# Reading the interface between a nanobody and cytidine deaminase

The target is a bacterial cytidine deaminase: MEISEIDLQLVKAAFKALENSYSPYSRFKVGAAVRSIDGSVFTGCNVENASYGLTICAERNAVYNMVTEGKSKIEAVAVVVDGGKIVTPCGACRQVIREFADDDCPIICSSGGDFHIFRLGQLLPDSFNPSSLQ

The starting nanobody, numbered sequentially along its chain, is: QVKLQESGGGLVQPGGSLRLSCASSVPLSSFFLMGWYRQAPGKQRELVAGINSSGITAYADSVKGRFTISRDDAKNTVFLQMNSLTTEDTAVYYCNALKISGGRMYEYWGQGTQVTVSS

Predicted starting complex, target first:
């Protein structure tokens, strides 16, 4: 299996963001990176809250950073954890990504030793999306 | 201390081949990604090829089909087979390795080996 150079750089950016995770309650560090269609890269890490329902996942933070910088089309996403099994985005994060990405968008997941590449449409089939409101 | 030692560089004519080796002082399984970068004079260092612990590879577009990265975990060594060399491949080639430990990414570099393609 082969991945592109720019997707490898996206994974590296996600691992750098993981370093800043605020996860004192779970101790589960997650990093994420999104690349917009213009090549710009935006990162995020999970930020936990003592009120657990207020916790924000790494993927959503990365997408929100992208939107805050005026970009609204995702080309690729990386989600990384430090060790253990590969983790895919949670259902809420899949929906947030889908708002700005097509079903063909690669979601690259890594736990530090392995890479697995999913398409967004595999992770969130027949999704509710902007066309559903037309 | 992680040490990376490159070998195999040198002078070669256009169309020729070289094989670079990068020996690691620790098992390759301790890295999630190893690879080769190169830097030509006056240019930025760029990725040439990478390989992860599962054997997934990445290549720069300029080397696809001509270069092959491989690893031998028993010898703690990563190789770059370079075929059909052109003068555009002239650069210092650096071995690189990335490790994740304790929630931090560590990056290691070799000292570099010169590859010169000249008629």
């Amino acid at each position: 299996m082969e991945i592109s150079e720019i997707d490898l750089q996206l994974v590296k950016a996600a691992f750098k963001a993981l370093e800043n995770s605020y996860s004192p309650y779970s101790r589960f560090k997650v990093g994420a990176a999104v690349r917009s269609i213009d090549g710009s890269v935006f990162t995020g890490c999970n930020v936990e809250n003592a009120s657990y329902g207020l916790t924000i996942c790494a993927e959503r933070n990365a997408v929100y950073n992208m939107v805050t910088e005026g970009k609204s089309k995702i080309e690729a996403v990386a989600v990384v954890v430090d060790g253990g099994k590969i983790v895919t985005p949670c259902g809420a994060c899949r929906q947030v990504i889908r708002e700005f990405a097509d079903d063909d968008c690669p979601i690259i997941c890594s736990s530090g030793g392995d890479f697995h590449i999913f398409r967004l449409g595999q992770l969130l089939p027949d999704s509710f999306n902007p066309s559903s409101l037309q | 201390q992680v040490k990376l030692q490159e070998s195999g560089g040198g002078l070669v004519q256009p169309g020729g081949s070289l094989r670079l080796s990068c020996a690691s002082s620790v098992p390759l399984s301790s890295f999630f990604l190893m690879g080769w970068y190169r830097q030509a004079p006056g240019k930025q260092r760029e990725l040439v090829a990478g390989i992860n612990s599962s054997g997934i590879t990445a290549y720069a577009d300029s080397v696809k089909g001509r270069f092959t990265i491989s690893r031998d975990d028993a010898k703690n060594t990563v190789f770059l087979q370079m075929n059909s060399l052109t003068t555009e491949d002239t650069a210092v080639y650096y071995c690189n390795a990335l490790k994740i430990s304790g929630g931090r990414m560590y990056e290691y570099w070799g000292q570099g080996t010169q590859v010169t393609v000249s008629s």

All structures and binding outcomes here are computed predictions, and none comes from an experiment.

## CDR2 and the two ends of the target chain

Trial 1 makes the substitution N52S in the binder's CDR2 loop, where Asn52 only grazes target Asp114 and Phe115. The variant is predicted to perform better than the starting design. Ser52 rests against target Phe115, so the shorter side chain may let the loop settle more comfortably beside that ring. This variant becomes the parent sequence, the best design so far and the basis for the next trial.

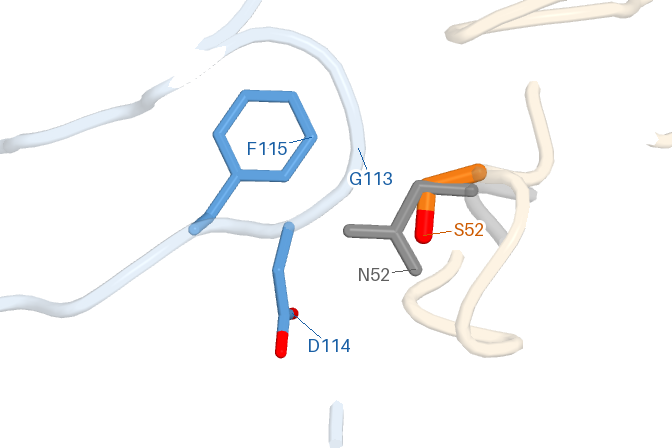
N52S is shown near target Gly113, Asp114 and Phe115, with the old side chain in gray, the new one in orange and target residues in blue. Each close-up shows one of several predicted models, with close polar atoms joined by dashes; a bond that most other predictions lack is treated as absent in the text.

Trial 2 introduces A58E, replacing a methyl group that lies against target Ile3. The change sharply decreases predicted affinity. The complex cannot be modelled reliably, so there are no new contacts to read. A plausible explanation is that glutamate is too large or too costly to strip of water beside a hydrophobic side chain.

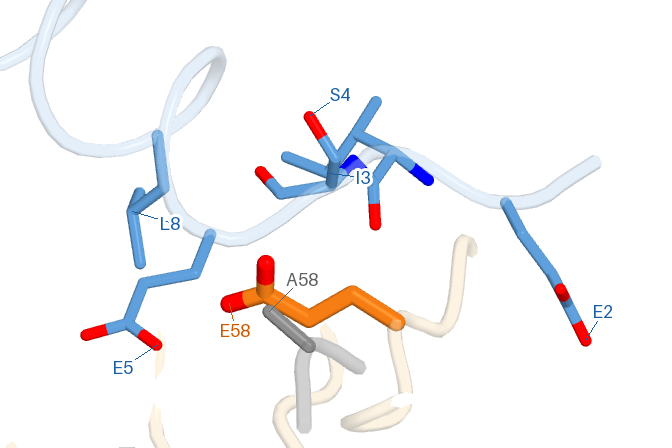
A58E is shown with target Glu2, Ile3, Glu5 and Leu8.

Trial 3 combines S53F+A58D+G102D. Binder Ser53 hydrogen-bonds to the backbone of target Gly113, Ala58 touches target Ile3, and Gly102 in CDR3 skims target Asp82. Together they yield a much looser predicted binder, again without a dependable structure. An acid at position 58 is a suspect shared with the previous trial, but the other substitutions could also contribute.

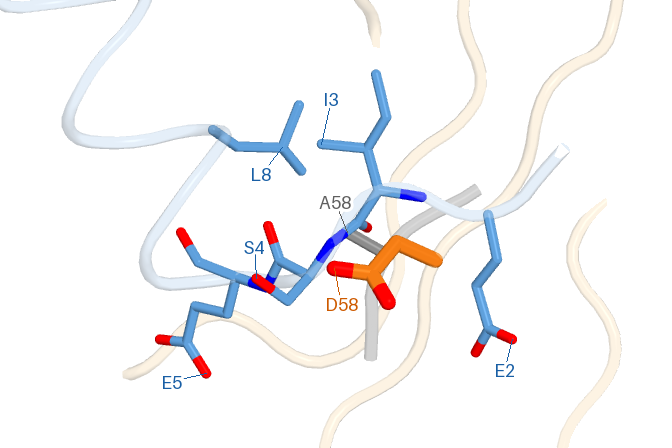
A58D is shown beside target Glu2, Ile3, Glu5 and Leu8.

Trial 4, I56V, trims a side chain that sits among target Met1, Ile3 and Phe115. With this substitution, affinity is expected to increase. Val56 keeps the same partners while its neighbors adjust. Binder Ser52 gains a hydrogen bond to the target Gly113 backbone as Ser53 loses its own, and Leu33 reaches target Lys12. Binder Ser54 gives up its bond to target Asp114, and Phe32 leaves target Phe115. Valine may fill this hydrophobic site with less crowding. I56V joins N52S in the parent sequence.

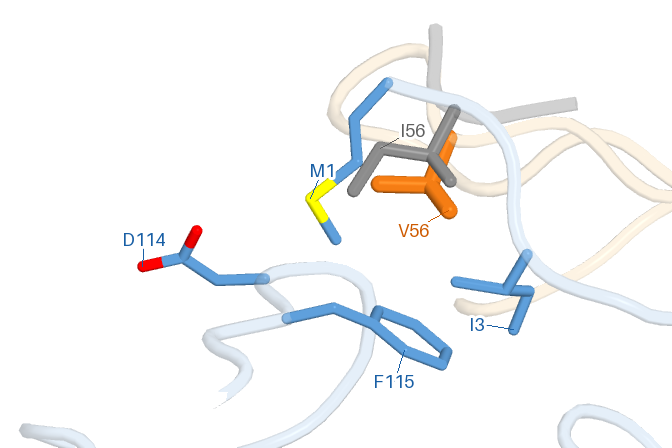
I56V is shown among target Met1, Ile3, Asp114 and Phe115.

## CDR1, CDR2 and the target's first helix

Trial 5 makes L33Y in CDR1, where Leu33 lies against Leu8 and Lys12 of a target helix. The predicted verdict on binding is strongly unfavorable. Tyr33 keeps target Leu8 but loses Lys12, and contacts shift elsewhere: binder Tyr59 leaves target Glu2, while Ser54 regains target Asp114. The rigid ring probably fits the helix less well than leucine and displaces the surrounding loops.

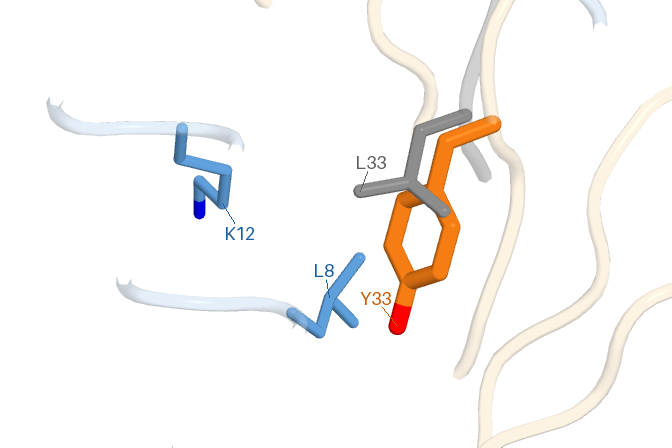
L33Y is shown with target Leu8 and Lys12.

Trial 6 tests F32H+G103Y+M105K. Binder Phe32 contacts target Phe15 and Gly112, and the Gly103 backbone hydrogen-bonds to target Asp82. Binder Met105 leans on target Lys16 and bonds through its backbone to target Glu19. The variant is predicted to perform far worse than the parent sequence, and no trustworthy arrangement of the complex emerges. A more polar ring beside target Phe15, or a positive charge beside target Lys16, could be costly, but the effects cannot be separated.

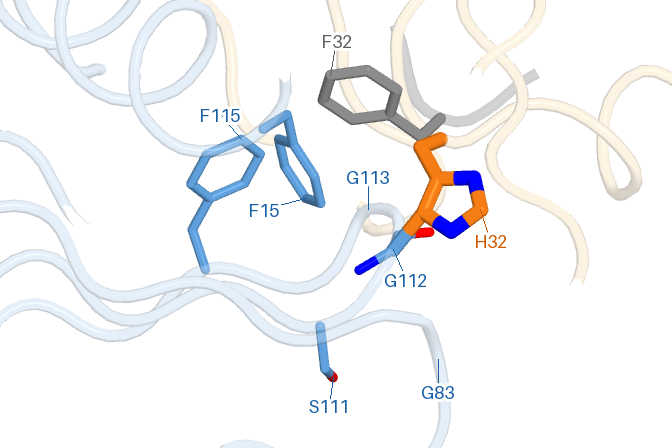
F32H is shown near target Phe15, Gly112, Gly113 and Phe115.

Trial 7, S52Y, replaces a serine that touches target Gly113 and Phe115 and hydrogen-bonds to the Gly113 backbone. The change decreases predicted affinity. Tyr52 reaches target Leu8 and Val11, keeps Phe115 and bonds to the Leu8 backbone. Binder Ser53 gains a bond to the target Gly112 backbone, but positions 52 and 54 lose theirs to Gly113. The new contacts apparently do not repay the cost of accommodating so large a ring.

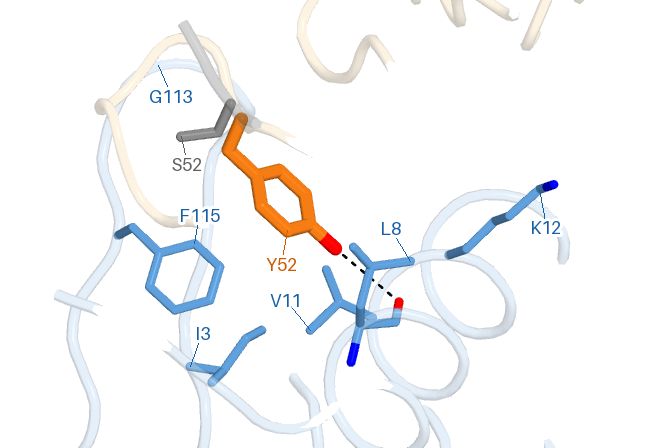
S52Y is shown with target Leu8, Val11, Gly113 and Phe115.

## The target's N-terminus and the CDR3 edge

Trial 8 combines T57Y+Y59K+G103R. Binder Thr57 pairs backbone to backbone with target Met1 and Ile3, Tyr59 rests on target Glu2, and the Gly103 backbone bonds to target Asp82. These substitutions yield a far looser binder in the prediction. Tyr57 preserves the backbone pairing and adds contact with target Met1 and Glu2, but Lys59 only brushes target Glu2 and Ile3. Arg103 loses the bond to Asp82 and lies against target Lys29. Repulsion between these positive charges and the loss of the Tyr59 ring are both plausible causes.

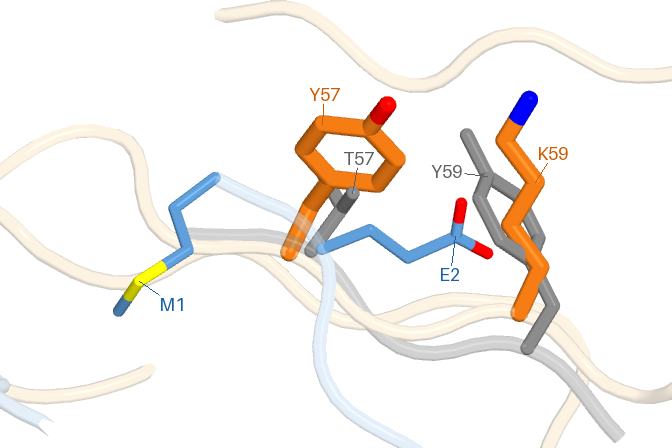
T57Y+Y59K is shown beside target Met1 and Glu2.

## The loops around target Phe15 and Gly112

Trial 9 makes F32L, replacing the ring that meets target Phe15 and Gly112. Affinity is expected to stay about the same. Leu32 keeps both partners, and binder Lys64 gains a salt bridge to target Glu2 with no evident net benefit. Position 32 therefore seems not to need an aromatic ring. The parent sequence retains Phe32.

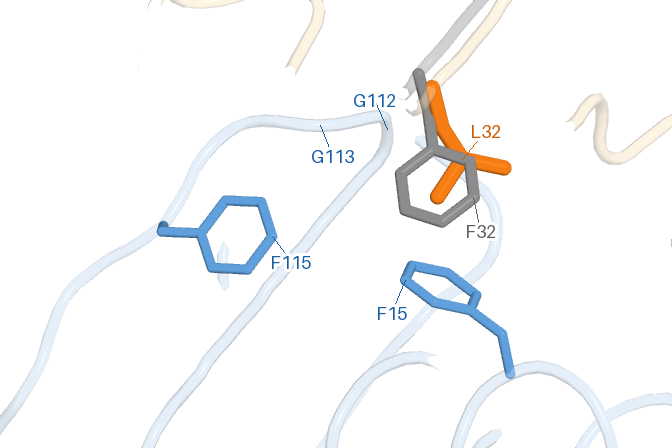
F32L is shown with target Phe15, Gly112, Gly113 and Phe115.

Trial 10 introduces S101M at a CDR3 position with no lasting contact to the target. The computed binding verdict is neutral. Met101 finds no steady partner either, which probably explains why its extra hydrophobic surface makes little difference. The substitution is not carried forward.

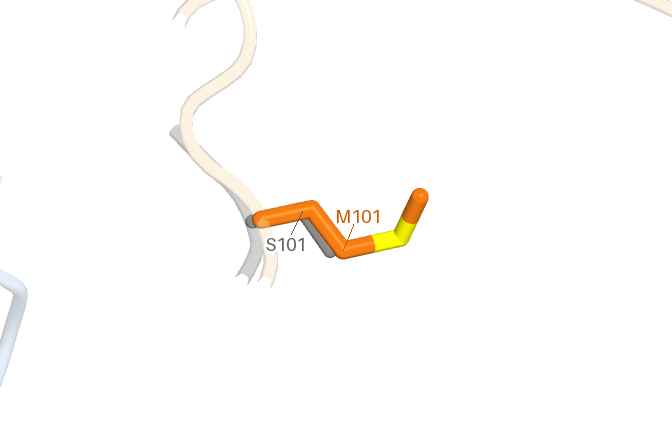
S101M is shown with no target residue close enough to be drawn.

Trial 11 tests F32I+S52I+M105Y. Binder Phe32 meets target Phe15 and Gly112, while Ser52 bonds to target Gly113 and touches Phe115. Binder Met105 contacts target Lys16 and, through its backbone, Glu19. The variant is predicted to perform better than the parent sequence.

Ile32 keeps the old partners, and Ile52 trades its hydrogen bond for packing against target Leu8, Gly112 and Phe115. Tyr105 spreads over target Phe15, Lys16 and Glu19 with the backbone bond intact. Binder Ser53 now bonds to the backbones of target Gly112 and Gly113, and Ser54 switches its bond from Gly113 to Gly112, although Gly103 releases target Asp82. Broader packing at positions 52 and 105 may explain the gain, but no substitution can be credited alone. All three enter the parent sequence.

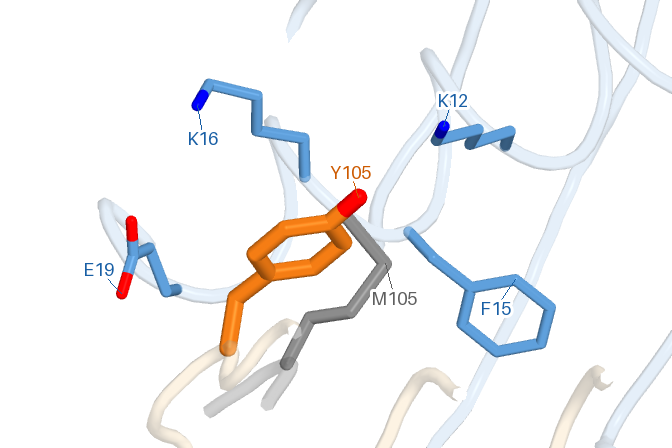
M105Y is shown with target Lys12, Phe15, Lys16 and Glu19.

## The hydrophobic patch of target Ile3, Leu8 and Phe115

Trial 12, V56A, shortens the side chain that contacts target Met1, Ile3 and Phe115. The change lowers predicted affinity. Ala56 reaches only Met1, and binder Ile52 and Ser54 lose contacts with target Gly112. Polar contacts regained by binder Lys64 and Gly103 do not appear to compensate. Read alongside I56V, this suggests a preferred size, with valine spanning a site that alanine leaves underfilled.

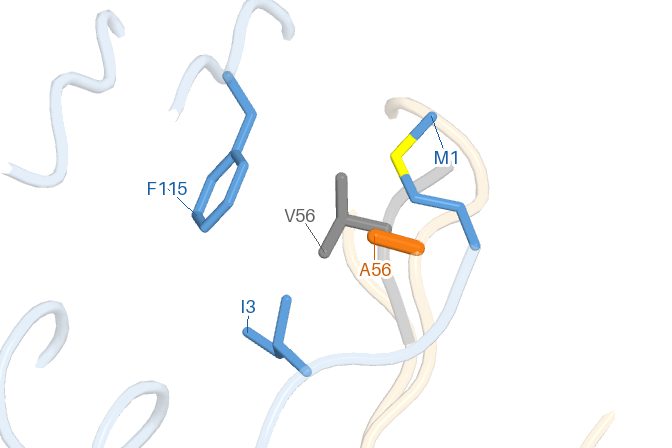
V56A is shown among target Met1, Ile3 and Phe115.

Trial 13 combines I32T+G50P+V56F. Binder Ile32 touches target Phe15 and Gly112, Gly50 just reaches target Leu8, and Val56 sits among target Met1, Ile3 and Phe115. Affinity is expected to fall steeply. Each new residue keeps its predecessor's partners, so these contacts alone do not explain the result. Nearby, binder Ile52 loses target Leu8 and Gly112, Leu33 exchanges target Lys12 for Phe115, and Leu47 gains contacts on the target helix. The bulk of Phe56 or the backbone constraint of Pro50 may shift the fit, and Thr32 offers less hydrophobic surface.

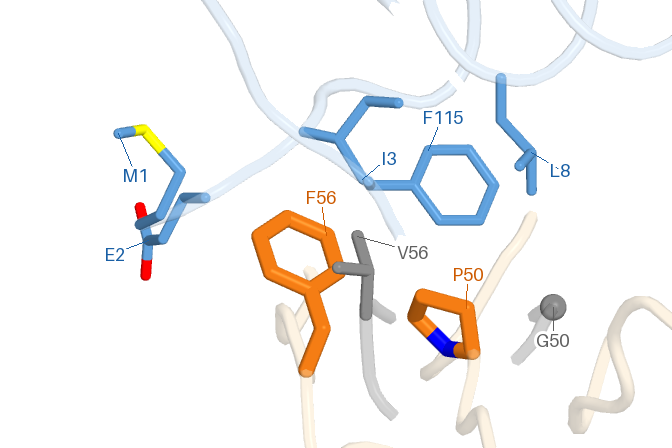
G50P+V56F is shown with target Met1, Ile3, Leu8 and Phe115.

Trial 14 makes I32Y+L33Q+Y59K. Binder Ile32 meets target Phe15 and Gly112, Leu33 spans target Leu8 and Lys12, and Tyr59 rests on target Glu2. The predicted verdict is unfavorable. Tyr32 holds the same partners, but Gln33 loses Lys12 and Lys59 makes only glancing contact near the target's N-terminus. Binder Ile52 also slips off target Leu8 and Gly112. Flexible polar side chains at positions 33 and 59 may pack less well, though neither is tested alone.

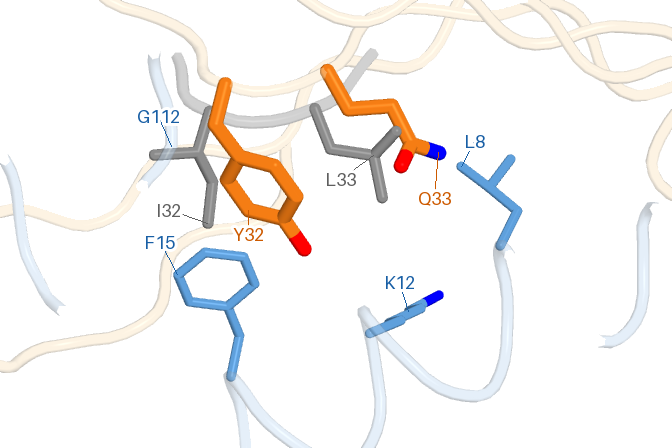
I32Y+L33Q is shown with target Leu8, Lys12, Phe15 and Gly112.

## From target Lys12 to Asp82

Trial 15 tests G50D+S53G+I100V. Binder Gly50 grazes target Leu8, Ser53 bonds to the backbones of target Gly112 and Gly113, and Ile100 lies against target Asp82. The variant is predicted to perform far worse than the parent sequence. Asp50 presses against target Leu8 and forms a salt bridge with Lys12, while binder Leu33 loses Leu8. Gly53 lacks the serine's hydrogen bonds, and Val100 touches target Phe15 as well as Asp82. Binder Arg104 also gains a salt bridge, to target Glu19. Placing a charge against Leu8 and loosening CDR2 may cost more than the new salt bridges return.

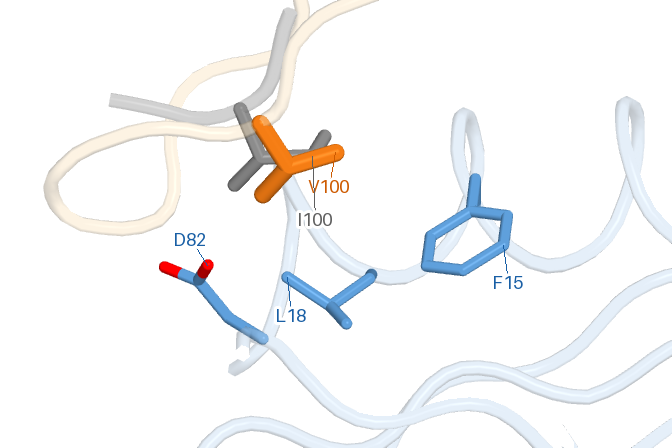
I100V is shown near target Phe15, Leu18 and Asp82.

Trial 16, I100L, moves the branch point of the binder side chain that touches target Asp82. The change leaves predicted affinity essentially unaltered. Leu100 keeps Asp82 and adds target Phe15, suggesting a site that accepts either aliphatic shape. The parent sequence keeps Ile100.

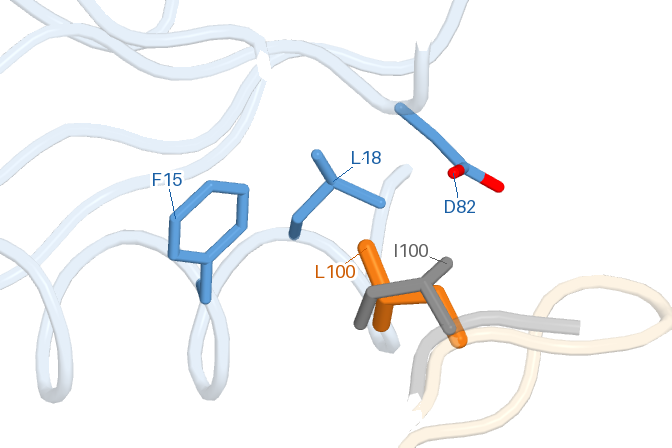
I100L is shown near target Phe15, Leu18 and Asp82.

## The interface as a whole

The best design overall comes from trial 11. It carries F32I+N52I+I56V+M105Y relative to the starting nanobody and is predicted to bind far better.

Its sequence is: QVKLQESGGGLVQPGGSLRLSCASSVPLSSFILMGWYRQAPGKQRELVAGIISSGVTAYADSVKGRFTISRDDAKNTVFLQMNSLTTEDTAVYYCNALKISGGRYYEYWGQGTQVTVSS

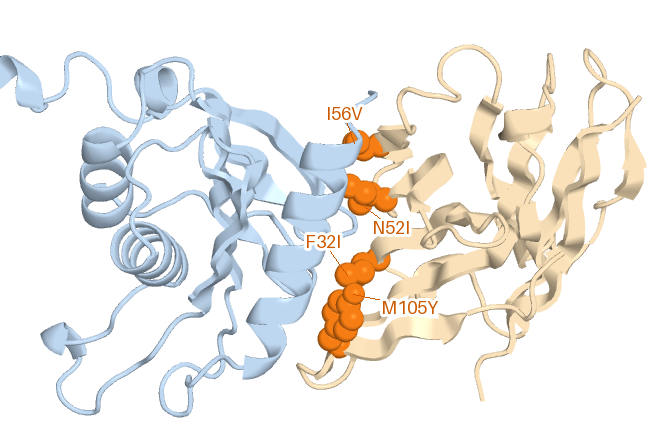
The final complex is shown with the target in pale blue, the binder in pale orange and the side chains that differ from the start as orange spheres.

The predictions favor a binder that covers the target's hydrophobic surface with modestly sized aliphatic side chains. Binder Val56 and Ala58 fit around target Ile3, Leu33 lies across target Leu8 and Lys12, and Ile52 bridges target Leu8 and Phe115. Near target Phe15, position 32 accepts several hydrophobic shapes, and Tyr105 covers the helix. The support for Ile32, Ile52 and Tyr105 comes only from their combination.

Polar contacts surround this patch in the favored model. Binder Ser53 and Ser54 hold the backbone of the target's Gly112–Gly113 loop, Thr57 pairs with the target's N-terminal backbone, and Tyr37 and Glu107 engage target Lys12.

The predictions disfavor an acid at binder position 58, tyrosine at 33 or 52, and alanine at 56. Combined substitutions also cast doubt, less directly, on lysine at 59 and on replacing Gly50 or Gly103. Above all, they favor side chains sized to the hydrophobic patch over added bulk or extra salt bridges.